Tuning a nanobody against the ferredoxin of naphthalene dioxygenase

The target was the ferredoxin subunit of the naphthalene 1,2-dioxygenase system: MDWIKVASAQELSNDEAKTVNVAGRGIALYRIDDEFFATDGMCTHATALLSEGYVEDGCVECPLHQGRFDIRTGKAMCAPVTVDLRIHPVKREGDDIYVLSPASE

The starting binder was a nanobody of 119 residues: EVQLVESGGGLVQAGGSLRLSCAASGFTVSDYTTGWYRQAPGKQRVVVASIDPEGATAYANSVKGRFTISRDNAKNTVYLQMNSLKPEDTAVYYCARLEAENGFIDYSWGQGTQVTVSS

The site spanned several patches of the target: a stretch from Thr19 to Gly26, a largely nonpolar group of loop residues including Met42, Thr47 and Leu49, the acidic Glu52, and a loop carrying Pro63, Leu64 and His65. The nanobody met the first three with its CDR3 loop, and the last with CDR2 and its framework. Residues are numbered sequentially along each chain, not by an antibody scheme.

Every structure and binding effect described here was computed, not measured. A script chose the swaps and made each set on the best design so far, called the current lead.

Swapping in A58W, G103M and I105S gave a binder predicted to be far weaker than the starting design. The binder's Ile105 had rested against the target's Met42, Thr47, Ala48 and Leu49, a surface that a small, polar serine would probably cover poorly. The variant had no reliable pose, however, and the added bulk at 58 or 103 could also have been responsible.

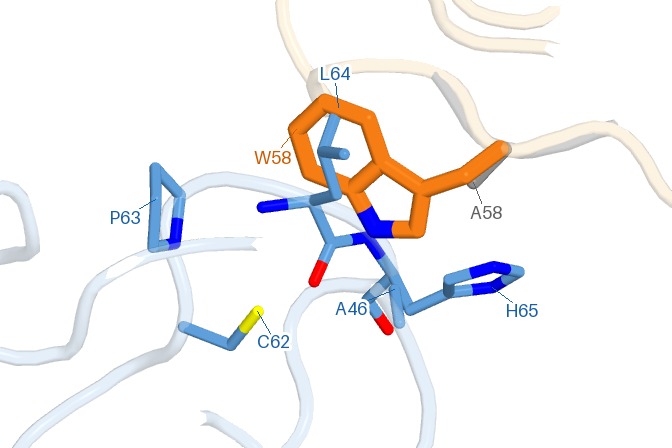
A58W laid onto the lead's pose near the target's Pro63, Leu64 and His65, with the old side chain gray, the new one orange and target residues blue. In every panel, a dashed line is a polar contact in that particular model; the text follows the consensus of the predictions, so the two can differ.

After A58W and G103N, the binder showed a loss in predicted affinity. Its Trp58 kept alanine's contact with the target's Leu64 and reached Ala46 too, while its Asn103 pressed against the target's Gly26 and Asp40, where glycine had only grazed the surface. These added contacts did not explain the loss.

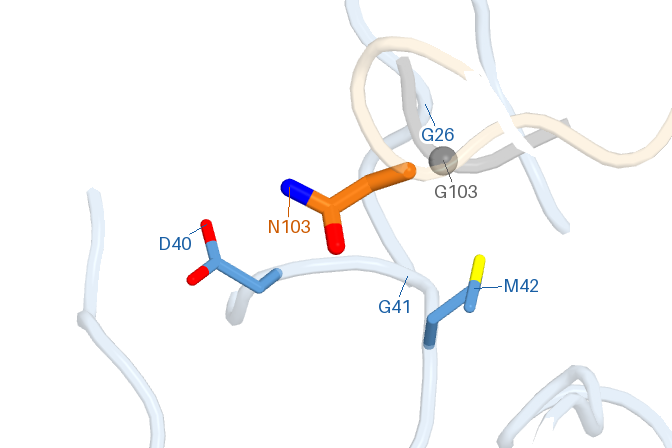
G103N beside the target's Gly26, Asp40, Gly41 and Met42.

The A100P, N102G and I105L variant was predicted to engage the target about as strongly as the current lead, which stayed in place. Proline settled against the target's Thr47, and glycine kept the backbone hydrogen bond to the target's Gly26, which needs no side chain. Leucine held on to the target's Met42 and Leu49 but gave up Thr47 and Ala48.

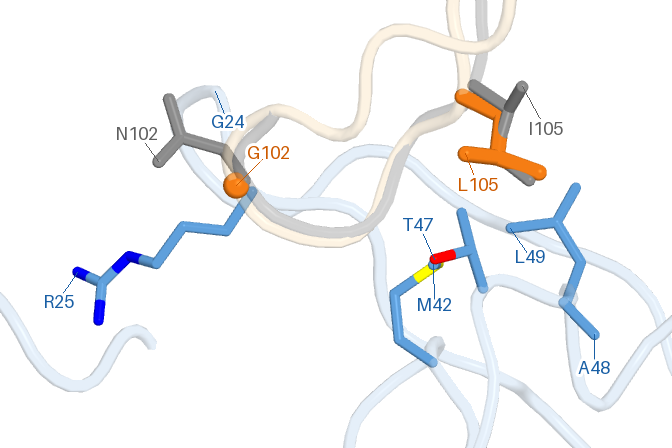
I105L and N102G with the target's Gly24, Arg25, Met42 and Leu49.

The thing to know about A100Q, I105Q and Y107G is that they greatly weakened the modelled interaction. No dependable pose emerged. Glutamine put a polar group where the binder's Ile105 had covered nonpolar surface, and glycine removed the side chain that had hydrogen-bonded to the target's Glu52. Either could have been costly.

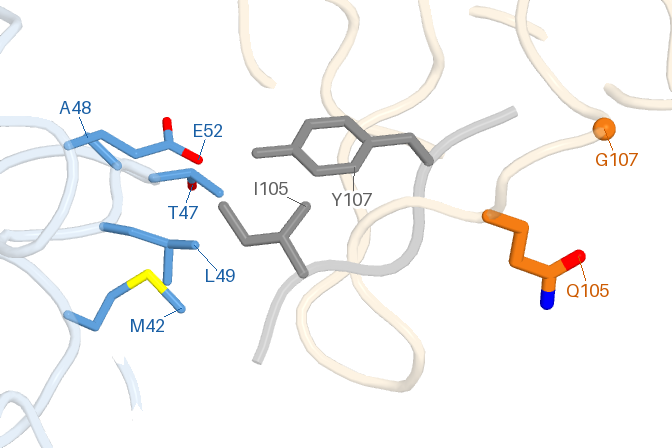
I105Q and Y107G laid onto the lead's pose, near the target's Met42, Leu49 and Glu52.

Next came Y59D and Y107W: a large predicted regression, with no clear placement on the target. The binder's Tyr59 had bonded to the target's His65 through its backbone, which aspartate could in principle do too. Tryptophan is larger than tyrosine and lacks its hydroxyl, so it may have disrupted the link to the target's Glu52.

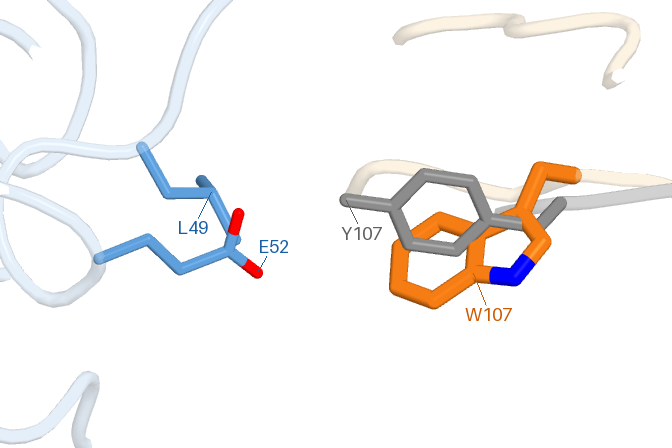
Y107W laid onto the lead's pose, near the target's Leu49 and Glu52.

With T33L, L98G and F104R swapped in, the binder ended up far weaker in the prediction and could not be placed with confidence. Its Phe104 had lain across the target's Thr19, Asn21, Arg25 and Gly26, and an arginine there would bring positive charge close to that of Arg25. The other swaps both altered residues facing the target's Thr47, so the damage may have come from either patch.

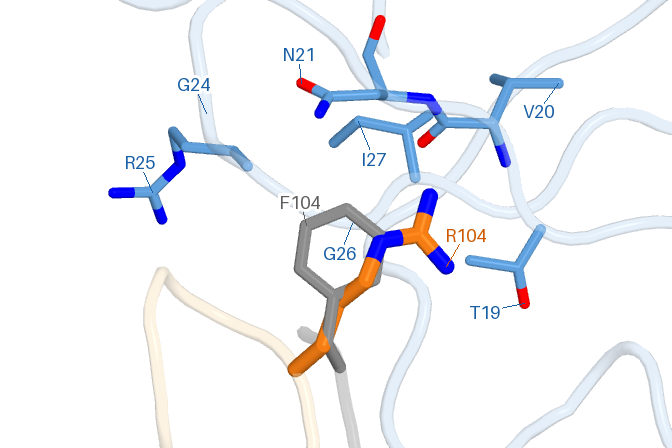
F104R laid onto the lead's pose, near the target's Thr19, Asn21, Arg25 and Gly26.

After Y59R, F104E and I105P, predicted affinity fell sharply and the pose became uncertain. Glutamate replaced the binder's broad Phe104 ring with a charge that is costly to bury, while proline restricted the backbone next door. Disturbing both of these packing residues was a plausible cause, though the swap at 59 could not be excluded.

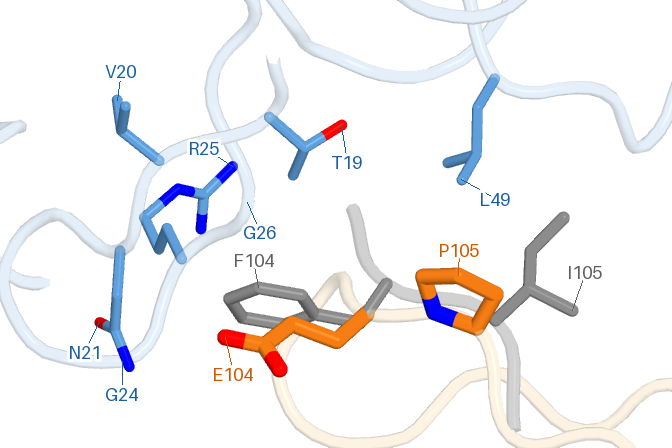
F104E and I105P laid onto the lead's pose, near the target's Thr19, Arg25 and Leu49.

The T33Y, S50M and N102L variant was predicted to engage the target much less strongly than the current lead. The binder's small Thr33 and Ser50 had only brushed the target's Thr47 and Leu64, respectively. A light contact need not mean spare room, and the larger replacements may have crowded the interface, but there was no trustworthy pose to confirm it.

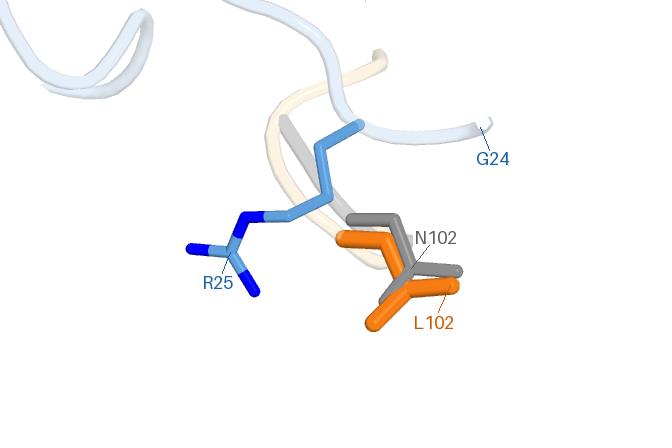
N102L beside the target's Gly24 and Arg25.

As for G103D and Y107L, they severely weakened the computed interaction and left no settled pose. Leucine's side chain could not reproduce tyrosine's hydrogen bond to the target's Glu52. Aspartate added charge where the binder's Gly103 had skimmed the target's Met42 and Leu49, probably an unwelcoming setting for it.

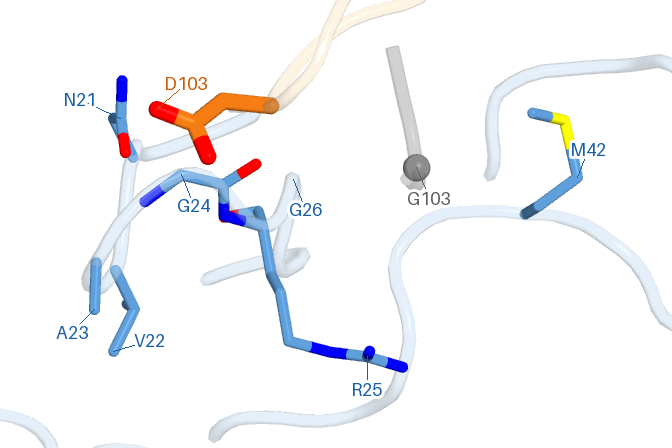
G103D laid onto the lead's pose, near the target's Asn21, Gly26 and Met42.

Next came T34V, A100P and E101R: a predicted improvement, and all three were carried into the new lead. The binder's Pro100 sat against the target's Thr47, which alanine had scarcely reached, and its unchanged Asn102 gained a hydrogen bond to the target's Gly24 backbone and contact with Arg25. Neither 34 nor 101 touched the target steadily, before or after. The swaps may have shaped CDR3 favorably, but proline had already appeared in a neutral design and could not claim the credit alone.

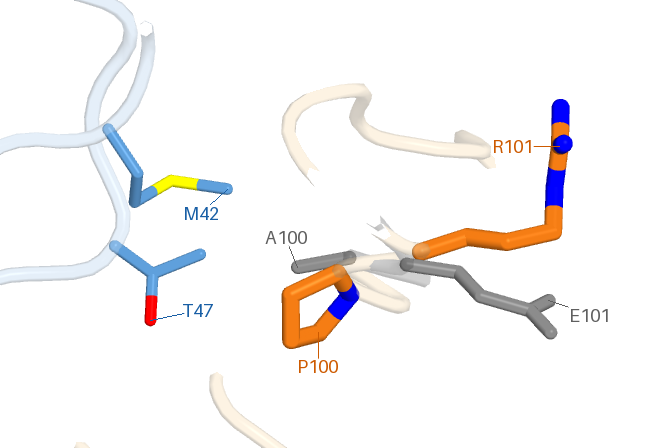
A100P and E101R with the target's Met42 and Thr47.

Swapping in S50F, A58I and G103N produced a binder expected to be far weaker than this new lead, with no convincing pose. The binder's Ser50 and Ala58 both faced the target's Leu64, so enlarging them together may have left that leucine too little room. Asparagine at 103 had also been part of an earlier loss.

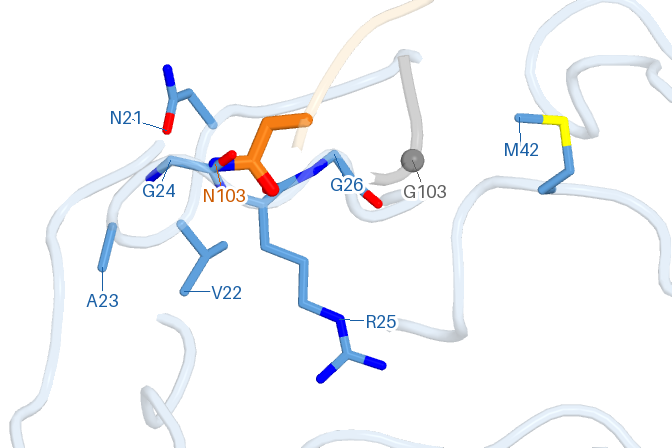
G103N laid onto the lead's pose, near the target's Arg25, Gly26 and Met42.

After S50Y, G103T and F104Y, the binder showed a large loss in computed affinity, and its position was unresolved. Tyrosine added only a hydroxyl to the binder's Phe104, but it came with a much bigger residue facing the target's Leu64 and a branched one in place of a flexible glycine. Their effects could not be separated.

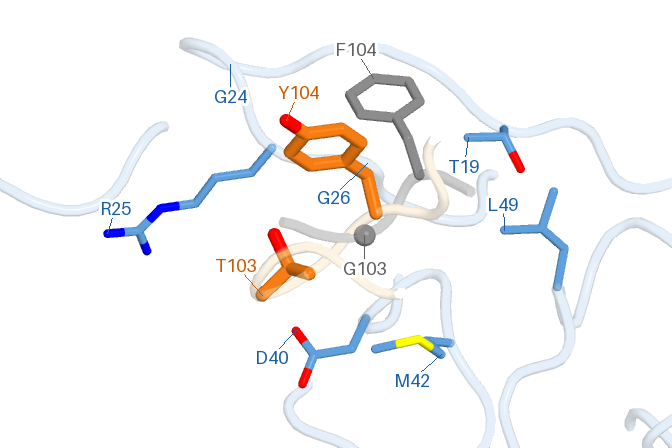
F104Y and G103T with the target's Thr19, Arg25, Gly26 and Met42.

The T33D, N102G and Y107R variant was predicted to engage the target more strongly, and it became the current lead. The binder's Tyr107 had by now drifted to a faint contact with the target's Leu49 and Glu52, whereas the long, positive Arg107 formed a salt bridge with that glutamate. In CDR1, Asp33 made a hydrogen bond to the target's Thr47, where threonine had simply packed. The binder's Gly102 gave up contacts with the target's Gly24 and Arg25 but kept the backbone bond to Gly26, so the new polar pairings plausibly outweighed what was lost.

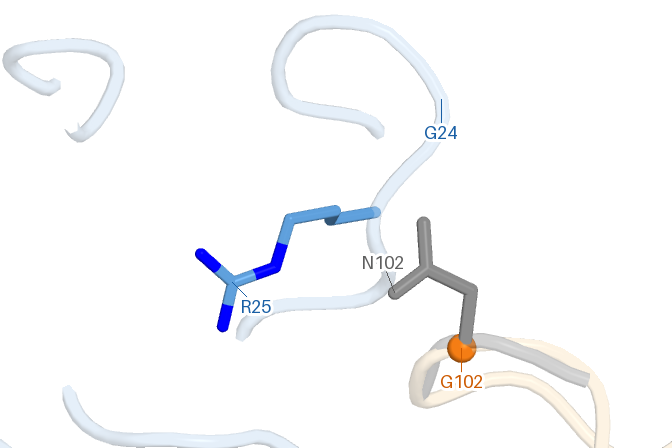
N102G beside the target's Gly24 and Arg25.

The thing to know about D33N, Y59F and F104L is that they weakened the predicted interaction. Asparagine lost the hydrogen bond to the target's Thr47, and leucine reached only the target's Gly26, leaving Thr19, Asn21 and Arg25 without the ring that had covered them. The backbone bond from binder position 59 also moved from the target's His65 to Leu64. A new contact between the binder's Pro100 and the target's Met42 apparently did not compensate.

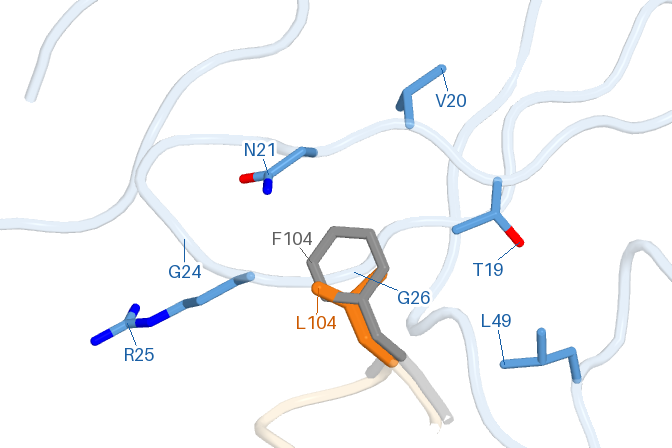
F104L with the target's Thr19, Asn21, Arg25 and Gly26.

Then came A56G, I105L and R107T: a predicted step back from the current lead. Threonine, short and uncharged, lost the salt bridge to the target's Glu52. That seemed the likeliest cause, since binder position 56 made no steady contact and Leu105 still met the target's Met42 and Leu49, as it had in the earlier neutral design.

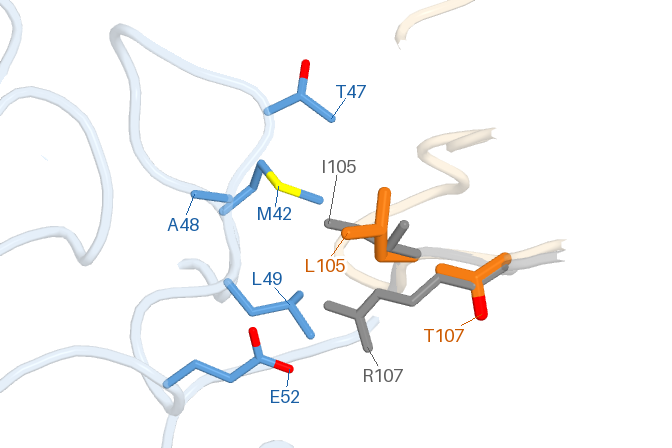
I105L and R107T with the target's Met42, Leu49 and Glu52.

With Y59G, I105T and R107W swapped in, the binder ended up much weaker by prediction and lacked a credible pose. Tryptophan offered no charge to pair with the target's Glu52, and threonine offered less nonpolar surface to its Met42 and Leu49. Glycine may also have loosened the binder's backbone beside the target's His65.

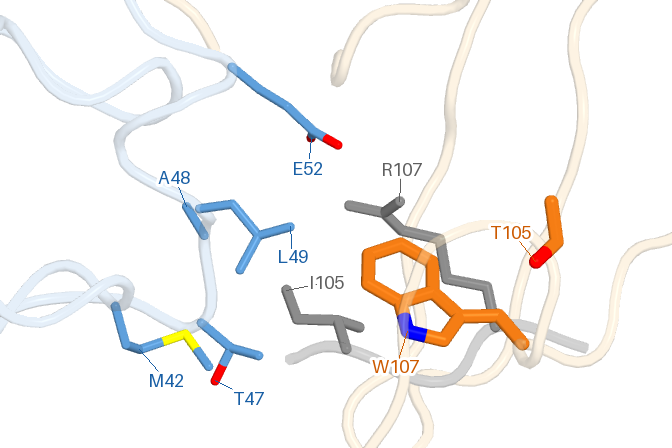
I105T and R107W laid onto the lead's pose, near the target's Met42, Leu49 and Glu52.

After D33G, Y59R and G103Y, predicted affinity was about level with the current lead, so the swaps were not kept. The hydrogen bonds from binder positions 33 and 59 disappeared, its Pro100 and Ile105 lost some packing, and its Tyr103 only skimmed the target's Gly24 to Gly26. Meanwhile the binder's Tyr37 gained a hydrogen bond to the target's Glu52, and its Ser50 one to the backbone of the target's Thr47. A shifted pose seemed to have traded one set of contacts for another.

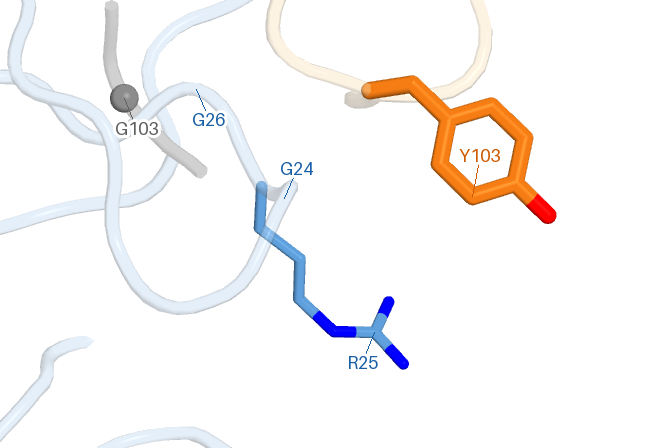
G103Y near the target's Gly24, Arg25 and Gly26, with the old binder laid onto the new pose.

The E54G and I105L variant was predicted to engage the target more strongly than the current lead, and both swaps were kept. Leucine again touched the target's Met42 and Leu49 while releasing Thr47 and Ala48, and binder position 54 had no steady contact in either form. The contacts did not explain the gain. Removing a negative charge or freeing the CDR2 backbone may have helped, but neither swap was tested alone.

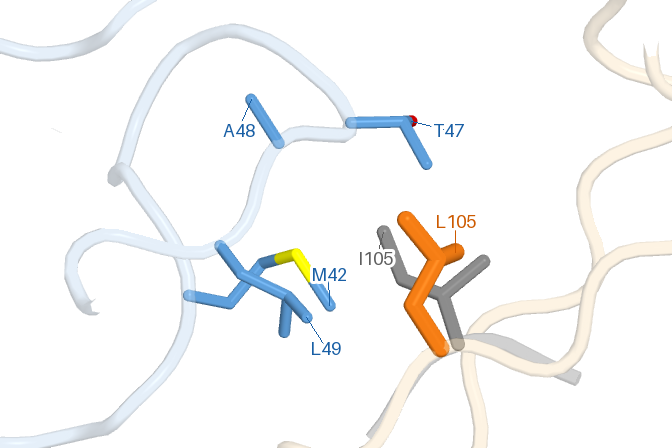
I105L with the target's Met42, Thr47, Ala48 and Leu49.

That design was the best overall, with a confidently modelled interface and far better predicted binding than the start. It carried T33D, T34V, E54G, A100P, E101R, N102G, I105L and Y107R.

Its sequence was: EVQLVESGGGLVQAGGSLRLSCAASGFTVSDYDVGWYRQAPGKQRVVVASIDPGGATAYANSVKGRFTISRDNAKNTVYLQMNSLKPEDTAVYYCARLEPRGGFLDRSWGQGTQVTVSS

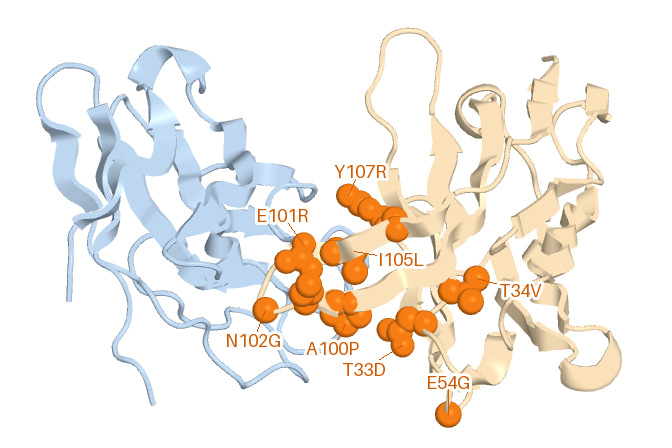
The whole final complex, with the target pale blue, the binder pale orange and side chains that differ from the start as orange spheres.

Against this target, the predictions favored an interface carried mainly by CDR3. They preferred phenylalanine at binder position 104, spread over the target's Thr19, Asn21, Arg25 and Gly26, leucine or isoleucine at 105 against the target's Met42 and Leu49, and arginine at 107 to pair with the target's Glu52. Binder position 102 bonded to the target's Gly26 through its backbone, so glycine was enough. Around the target's Thr47, the favored arrangement was a hydrogen bond from the binder's Asp33 with packing from its Leu98 and Pro100. The binder's compact Val47 and Ala58 covered the target's Pro63 and Leu64 loop.

The predictions went against designs with bulky residues at binder positions 33, 50 or 58, any tested replacement for Phe104, polar residues or proline at 105, or a residue at 107 that gave up the link to the target's Glu52. Glycine was the safest choice at 103, although tyrosine was tolerated in a rearranged interface. Because the swaps always came in groups, these were patterns across designs, and together they favored nonpolar cover for the target's Met42 and Leu49, a positive partner for its Glu52, and room for its Leu64.